Mutating a nanobody against a putative quinol monooxygenase

The nanobody covers a largely hydrophobic patch on a putative quinol monooxygenase from Paenibacillaceae, where helices lie beside strands and a loop. Every structure and binding outcome here is computed, and none is measured.

Target sequence: MIIIHAHLIIKPDQREQFLTHAREVTKHSRAESGNISYGFFESTEYENSFVVLEKWEDQAAIDYHVKTPHFVEFMQSVQELLAEPTHPEIFHVTPKPS

Starting nanobody: QVQLQESGGGLVQAGGSLRLSCAASAADIPFEYMGWYRQAPGKERAAAAAASFGGDTTAADSVKGRFTISRDNAKNTVYLQMNSLKPEDTAVYYCAAQLFYSEGFDYWGQGTQVTVSS

Here is the predicted structure of the unmutated complex.
């Protein structure tokens, strides 16, 4: 299982445009067979500070995801909305038993 | 299948300039990094310069200030402007591309020869 955290700081006047793109990529990413979970969350302390939390089956699922039209459109659209560069973090994990 | 096509290599006198280009065959697939590696005769392939999708750039100390990397995301093309060339820059230059969230460079070009005469 692979976990991705990508941090996104959005320009003050671009929030609603960002949320429109975030909802679209979320919908389509969750429909991918290799996706375990996908969602955007906002900081309780800093407005327009978001993290996307992603769980994928394996690297092949991620390689497929980054070639999808919804990923491509999101990356192209969000570039001009960002206040600063994104900093993705990638973790190879084994979940603990519940 | 993604393929990388280099161009712009050749023979140049020391102090001269060359501009390398590399285009990915799948113009709509974004790469997290595109860059250039070089392999001089009898040496191992080494990183020369790289550009992120967001426009951040890196360069090896040996070429810093002389080589400038740039990238056109719409064409999925990376460029290497090589100025003040030295005989030590003689190498085969390879284009490389890394998918987002990949563990390394996924695609490599065939290479283009750069020869700098004294």
């Amino acid at each position: 299982m692979i976990i991705i955290h990508a941090h996104l700081i959005i320009k003050p006047d671009q929030r609603e445009q960002f949320l429109t793109h975030a909802r679209e990529v979320t919908k389509h990413s969750r429909a991918e067979s290799g996706n375990i979970s996908y969602g955007f969350f906002e900081s309780t302390e800093y407005e327009n500070s978001f993290v996307v939390l992603e769980k994928w089956e394996d690297q092949a699922a991620i390689d497929y995801h980054v070639k999808t039209p919804h990923f491509v459109e999101f990356m192209q659209s969000v570039q001009e909305l960002l206040a600063e560069p994104t900093h993705p973090e990638i973790f190879h994990v084994t979940p603990k038993p519940s | 299948q993604v393929q990388l096509q280099e161009s712009g290599g050749g023979l140049v006198q020391a102090g001269g300039s060359l501009r390398l280009s590399c285009a990915a065959s799948a113009a709509d697939i974004p790469f997290e990094y595109m860059g250039w590696y070089r392999q001089a005769p009898g040496k191992e392939r080494a990183a020369a310069a790289a550009a992120s999708f967001g426009g951040d750039t890196t360069a090896a100390d040996s070429v810093k200030g002389r080589f400038t990397i740039s990238r056109d995301n719409a064409k999925n093309t990376v460029y290497l402007q090589m100025n003040s060339l030295k005989p030590e820059d003689t190498a085969v230059y390879y284009c490389a591309a890394q998918l987002f969230y990949s563990e390394g460079f996924d695609y490599w070009g065939q290479g283009t020869q750069v020869t700098v005469s004294s």

Numbering runs sequentially along each chain rather than following an antibody scheme. Initially, the nanobody's CDR1 and CDR2 loops rest on the helical surface, while CDR3 spans helices and strands. Each step mutates the reference, meaning the best design so far, and only improvements are carried forward.

1. With Tyr101→Trp in CDR3, predicted binding is reduced. Tyrosine nestles among target Ile4, Ile62, Val66, Phe71, Pro88 and Ile90 and makes a backbone hydrogen bond with Gln59. Tryptophan reaches Ala6 but loses Ile90 and that bond, suggesting a poorer fit for the larger ring.

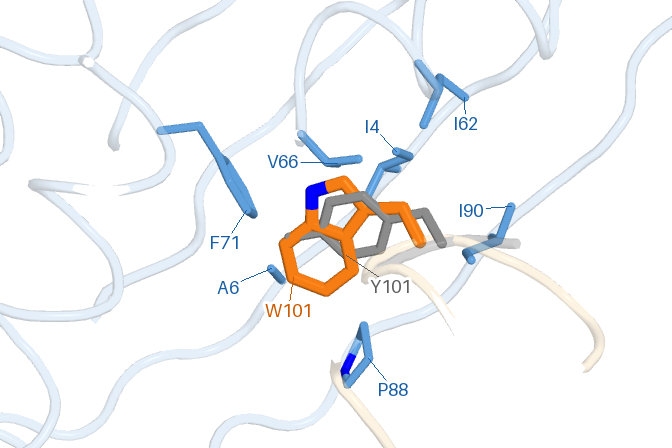
Tyr101→Trp among target Ile4, Ala6, Phe71 and Ile90, with the old side chain gray, the new one orange and target residues blue. Each close-up shows one of several predicted models, with close polar atoms joined by dashes; the description keeps to bonds found in a majority of the models.

2. Ser102→Tyr in CDR3 sharply reduces predicted binding. Serine only grazes target Gln59, and with tyrosine the nanobody has no reliable placement. There may be too little room for a ring beside this helix.

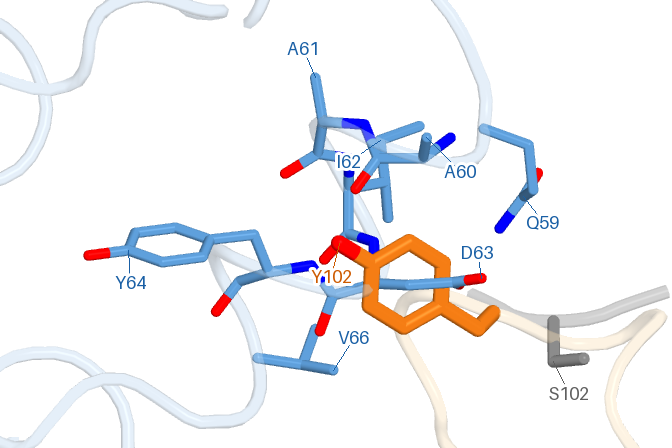
Ser102→Tyr, overlaid on the earlier pose, near target Gln59, Ile62 and Asp63.

3. After Ile29→Glu in CDR1, predicted binding is greatly reduced. Isoleucine lies against target Lys67, whereas glutamate merely brushes it, and nanobody Leu99 loses its hold there too. New contacts with the target's Pro85–Pro88 loop do not compensate. Lys67 seems better served here by nonpolar packing than by an opposite charge.

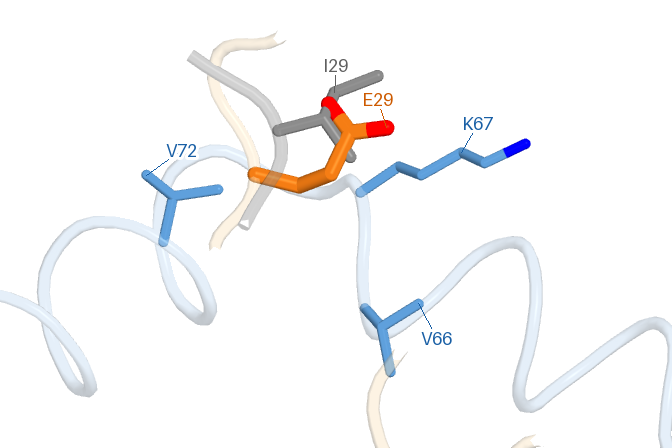
Ile29→Glu beside target Val66, Lys67 and Val72.

4. Gly104→Asn in CDR3 leaves predicted binding essentially unchanged. Neither residue makes lasting contact with the target, which may explain the tolerance. The reference keeps glycine.

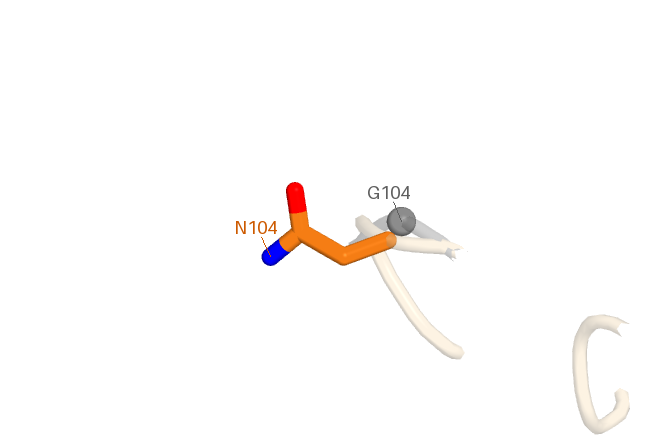
Gly104→Asn, with no target residue close enough to draw.

5. Predicted binding is reduced by Tyr107→Ile in CDR3. Tyrosine lightly touches target Lys67 and isoleucine does not. So faint a contact explains little, and the ring may also support the loop's shape.

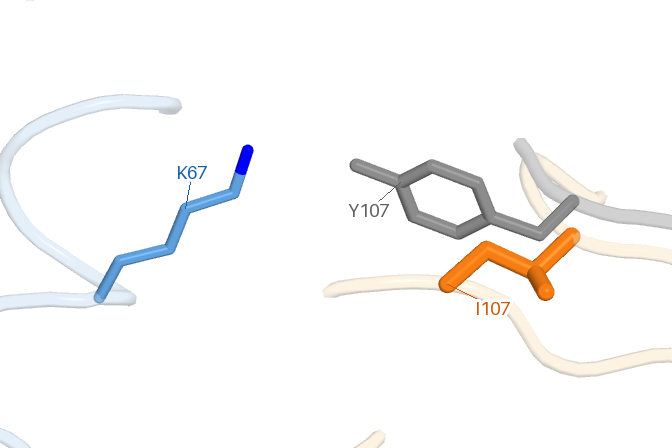
Tyr107→Ile near target Lys67.

6. Phe100→Ile in CDR3 reduces predicted binding. Phenylalanine bridges target Val66, Phe71 and Met75, but the shorter isoleucine misses Met75. Nanobody Pro30, Phe53 and Leu99 also lose some packing, and its Asp106 approaches the like-charged target Asp63.

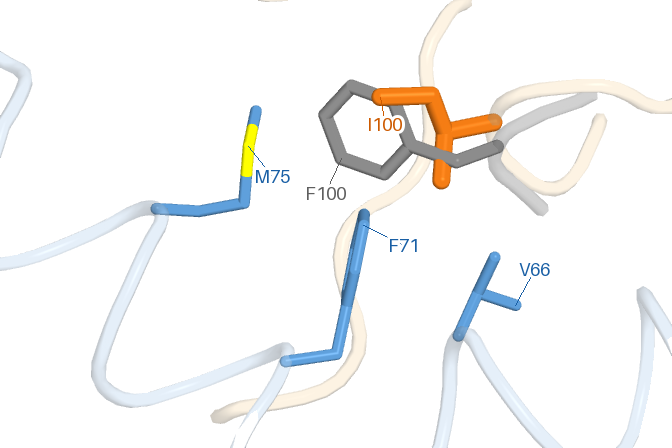
Phe100→Ile against target Val66, Phe71 and Met75.

7. With Phe100→His, predicted binding is again reduced. Histidine retains target Val66 and Phe71 but also loses Met75. A smaller, more polar ring appears to fill this oily site less well.

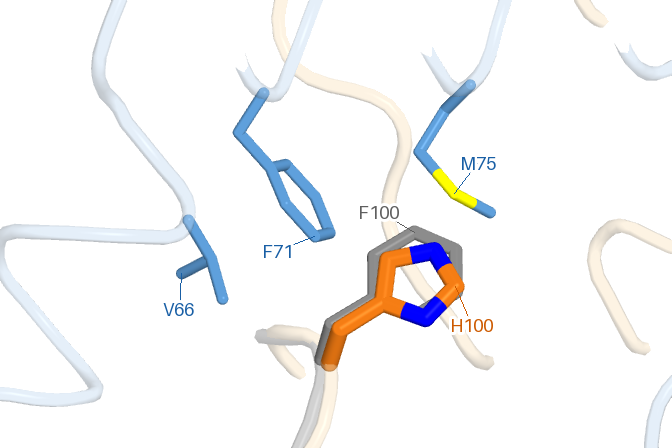
Phe100→His against target Val66, Phe71 and Met75.

8. Tyr101→Ser brings a large reduction in predicted binding, with no dependable bound arrangement. Serine presumably cannot fill the hydrophobic pocket around target Ile4, Ile62 and Ile90. Taken with tryptophan, this suggests a pocket sensitive to size in both directions.

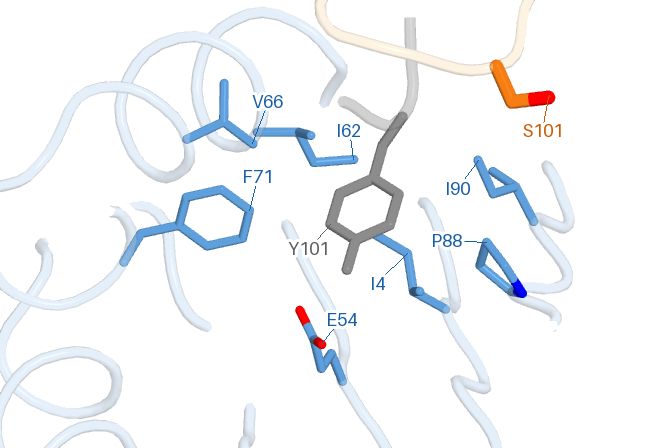
Tyr101→Ser, overlaid on the earlier pose, near target Ile4, Ile62, Phe71 and Ile90.

9. With Pro30→Val in CDR1, predicted binding is improved. Valine keeps proline's contacts with target Phe71 and Val72 and extends to Met75 and Gln76, while nanobody Phe53 gains a backbone hydrogen bond with target Gln79. A compact, branched side chain seems to match this helix face. Val30 joins the reference.

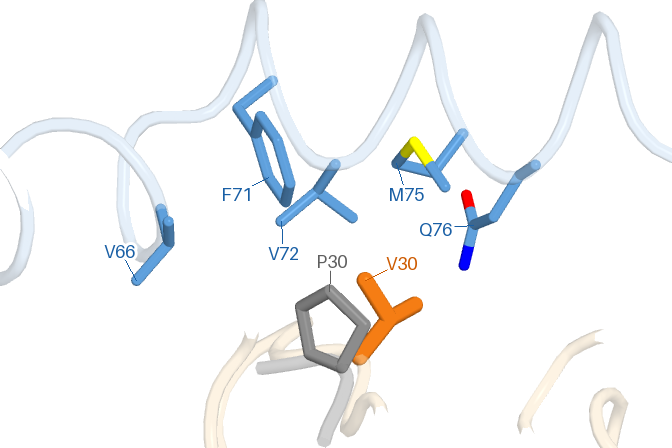
Pro30→Val against target Phe71, Val72, Met75 and Gln76.

10. Phe53→Tyr + Asp56→Arg + Gln98→Glu + Phe105→Tyr reduces predicted binding. In CDR2, Tyr53 still lies on target Met75 and Gln79 but lacks the backbone bond, and Arg56 skims His87 while losing aspartate's light touch on Pro85. Nanobody Val30 loses target Gln76, and both CDR3 positions remain out of contact. No single mutation can be blamed.

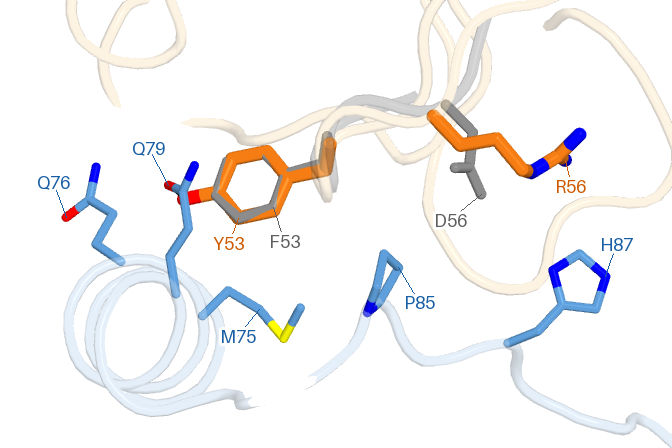
Phe53→Tyr and Asp56→Arg near target Met75, Gln79, Pro85 and His87.

11. Predicted binding is reduced by Gly54→Leu in CDR2. Glycine scarcely meets target Pro85, whereas leucine packs against Met75, Gln79, Leu82 and Thr86. However, target Gln76 trades nanobody Val30 for Phe53, which loses its backbone bond with Gln79. The added packing may come at the cost of shifting its neighbors.

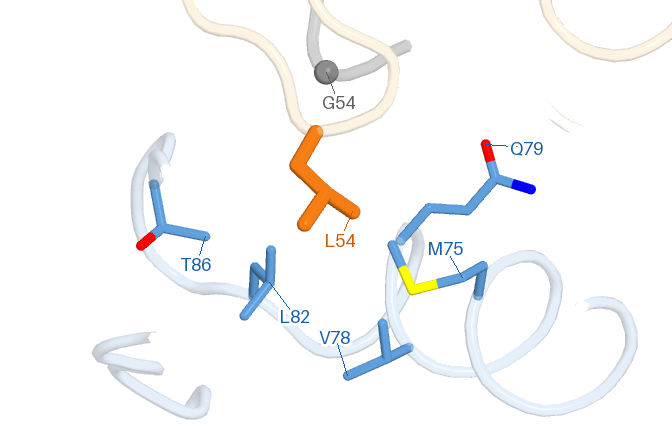
Gly54→Leu among target Met75, Gln79, Leu82 and Thr86.

12. Val30→Phe greatly reduces predicted binding. The ring keeps target Val72 and Gln76 but loses Phe71 and Met75. Despite new contacts elsewhere, the backbone bonds of nanobody Phe53 and Tyr101 both disappear, as though the bulk pushes the nanobody out of position.

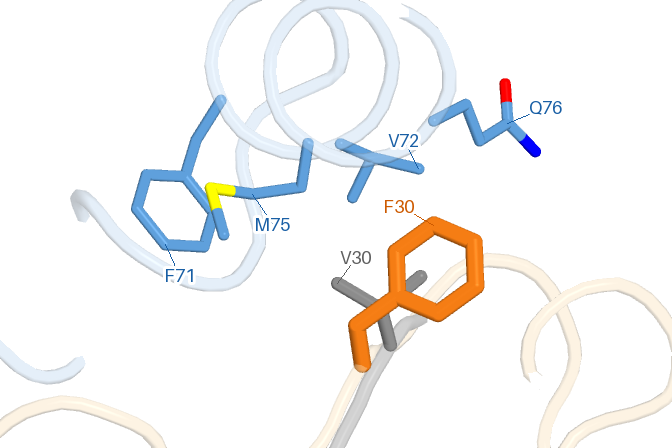
Val30→Phe beside target Phe71, Val72, Met75 and Gln76.

13. With Asp28→Asn in CDR1, predicted binding is about the same. Both residues graze target Val72, and asparagine also brushes Lys67. Nanobody Tyr107 gains a hydrogen bond to Lys67 and Phe53 reaches target Gln76, without evident benefit. The reference stands.

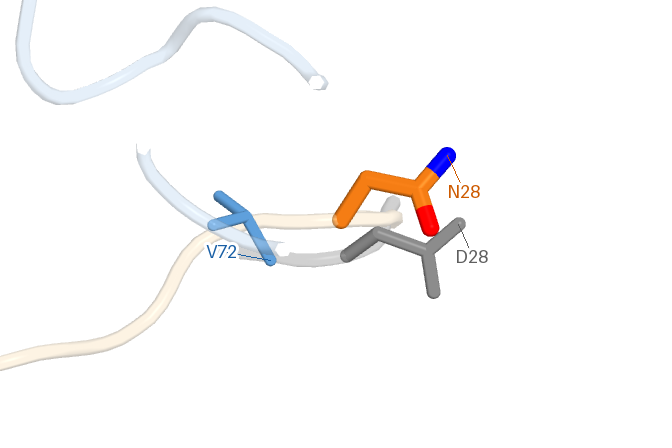
Asp28→Asn near target Val72.

14. Phe53→Asn + Leu99→Phe + Phe100→Trp + Tyr107→Phe sharply reduces predicted binding, and no trustworthy pose emerges. The set removes a CDR2 ring from target Met75 and enlarges the CDR3 residues resting on Val66. Lost packing and crowding are both plausible, but cannot be separated.

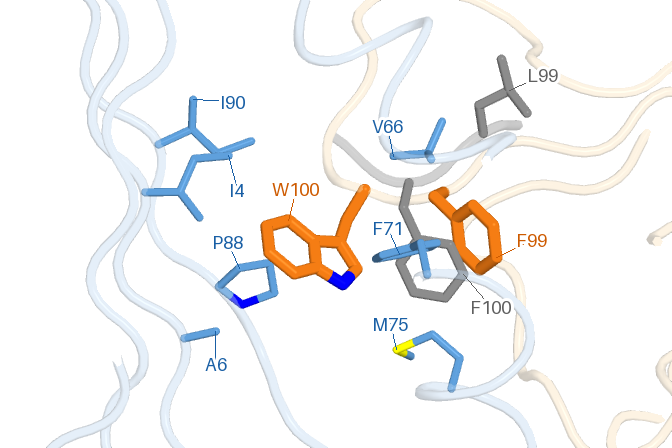
Phe100→Trp and Leu99→Phe near target Val66, Phe71 and Met75.

15. Glu32→Ser in CDR1 leaves predicted binding practically unchanged. Glutamate's glancing contact with target Pro88 vanishes, so it probably contributes little. The reference retains glutamate.

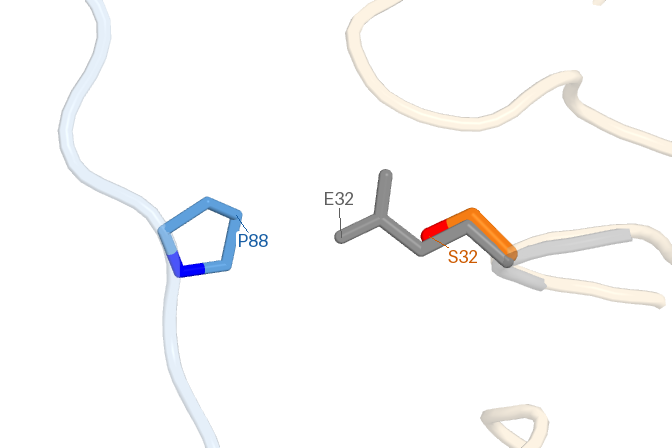
Glu32→Ser near target Pro88.

16. After Phe100→Met, predicted binding is reduced. Like isoleucine and histidine, methionine holds target Val66 and Phe71 but misses Met75, and nanobody Val30 loses target Gln76. Hydrophobicity alone seems insufficient without the phenyl ring's shape.

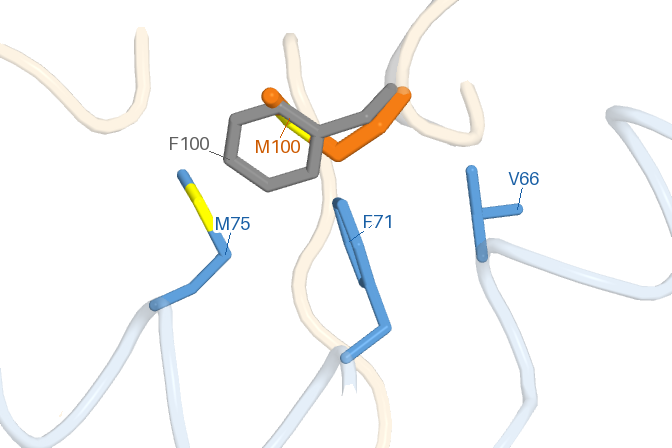
Phe100→Met against target Val66, Phe71 and Met75.

17. With Asp28→Asn + Phe31→Leu + Gly54→Leu + Asp56→Ile, predicted binding is improved. Leu54 packs as in step 11, now adding a hydrogen bond between its backbone and that of target Thr86. Ile56 settles on target Pro85 and Thr86, where aspartate only skimmed the loop. Asn28 stays peripheral, and position 31 remains out of contact. Nanobody Phe53 again takes target Gln76 from Val30 and loses its backbone bond, and Glu103 loses its hydrogen bond to target His92. Since neither Leu54 nor Asn28 helps alone, Ile56 may be helping to seat CDR2, though its role is not isolated from that of Leu31. All four mutations enter the reference.

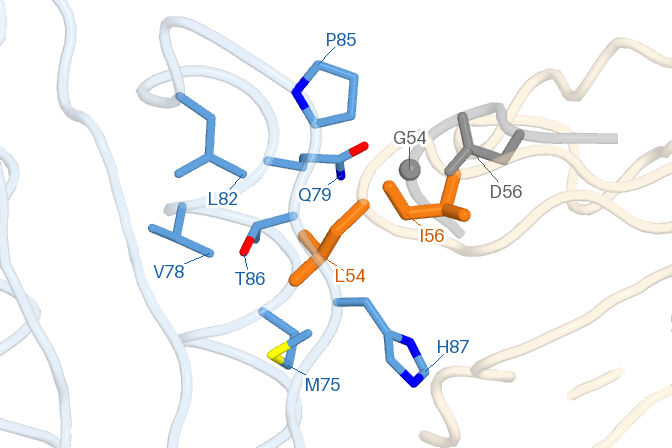
Gly54→Leu and Asp56→Ile against target Met75, Leu82, Pro85 and Thr86.

18. Gln98→Arg in CDR3 improves predicted binding. Neither side chain steadily touches the target, so contacts do not explain the gain. An effect on loop shape or overall charge is possible. Arg98 is carried forward.

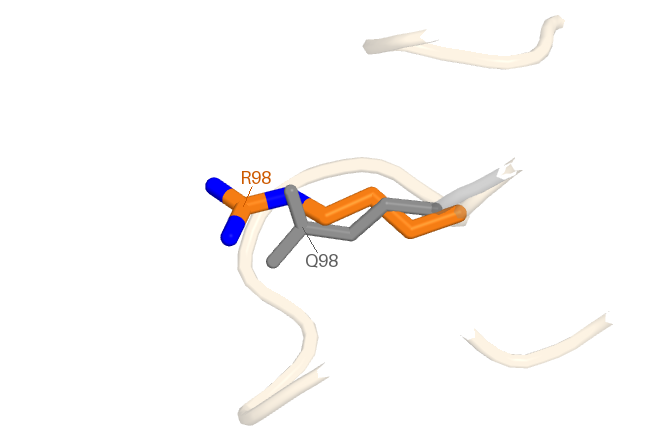
Gln98→Arg, with no target residue close enough to draw.

19. For Tyr33→Gly + Ser52→Trp + Phe53→Arg + Tyr101→Thr, predicted binding is greatly reduced, with no convincing placement. Nanobody Tyr33 normally packs against and hydrogen-bonds to target His87, Phe53 covers Met75, and Tyr101 fills its pocket. All these rings go, while bulk is added near target Thr86. Thr101 echoes the small serine of step 8, but individual effects are unresolved.

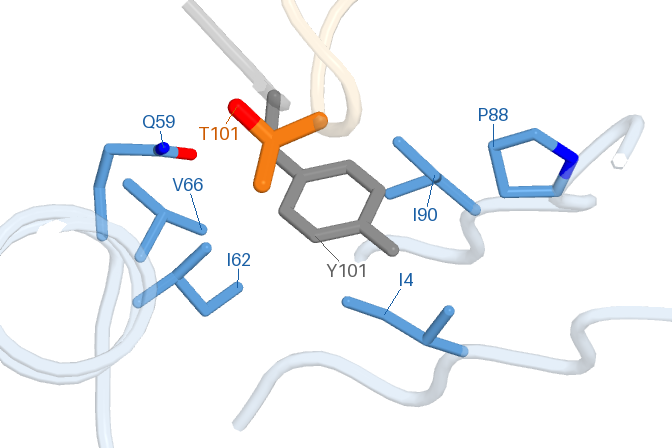
Tyr101→Thr near target Ile4, Ile62, Val66 and Ile90.

The best design is the reference from step 18, carrying Asp28→Asn + Pro30→Val + Phe31→Leu + Gly54→Leu + Asp56→Ile + Gln98→Arg. Its predicted binding is greatly improved over the start, and its interface is modelled with confidence.

Final nanobody: QVQLQESGGGLVQAGGSLRLSCAASAANIVLEYMGWYRQAPGKERAAAAAASFLGITTAADSVKGRFTISRDNAKNTVYLQMNSLKPEDTAVYYCAARLFYSEGFDYWGQGTQVTVSS

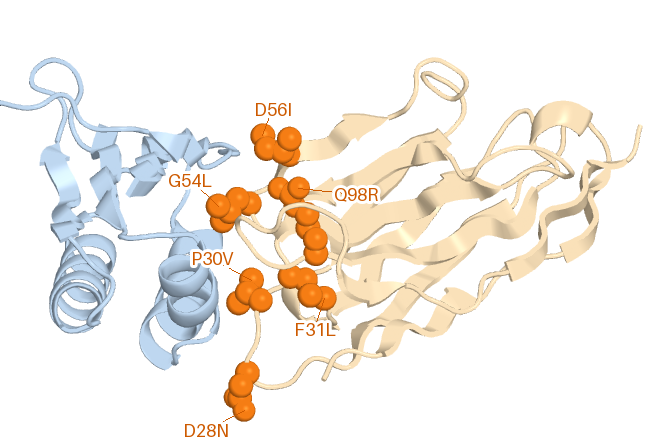
The final complex, with the target pale blue, the nanobody pale orange and side chains that differ from the start as orange spheres.

For this target, the predictions favor closely fitted hydrophobic side chains. In CDR3, they favor tyrosine at 101, in the pocket around target Ile4, Ile62 and Ile90, and phenylalanine at 100, spanning Val66, Phe71 and Met75. In CDR1, they favor a compact valine at 30 against target Val72 and Met75. In CDR2, Phe53 covers the helix, and leucine at 54 is favored in a combination that includes isoleucine at 56, both lying along the loop around target Thr86. Arginine at 98 is preferred for unclear reasons. The final model also has hydrogen bonds from nanobody Tyr33 to target His87 and from framework Asn73 to target Gln79, neither tested alone.

The predictions disfavor bulky rings at nanobody positions 30 and 102, glutamate at 29, isoleucine at 107, and each tested replacement for Phe100 or Tyr101. Extra contacts appear worthwhile only when the rest of the interface can accommodate them.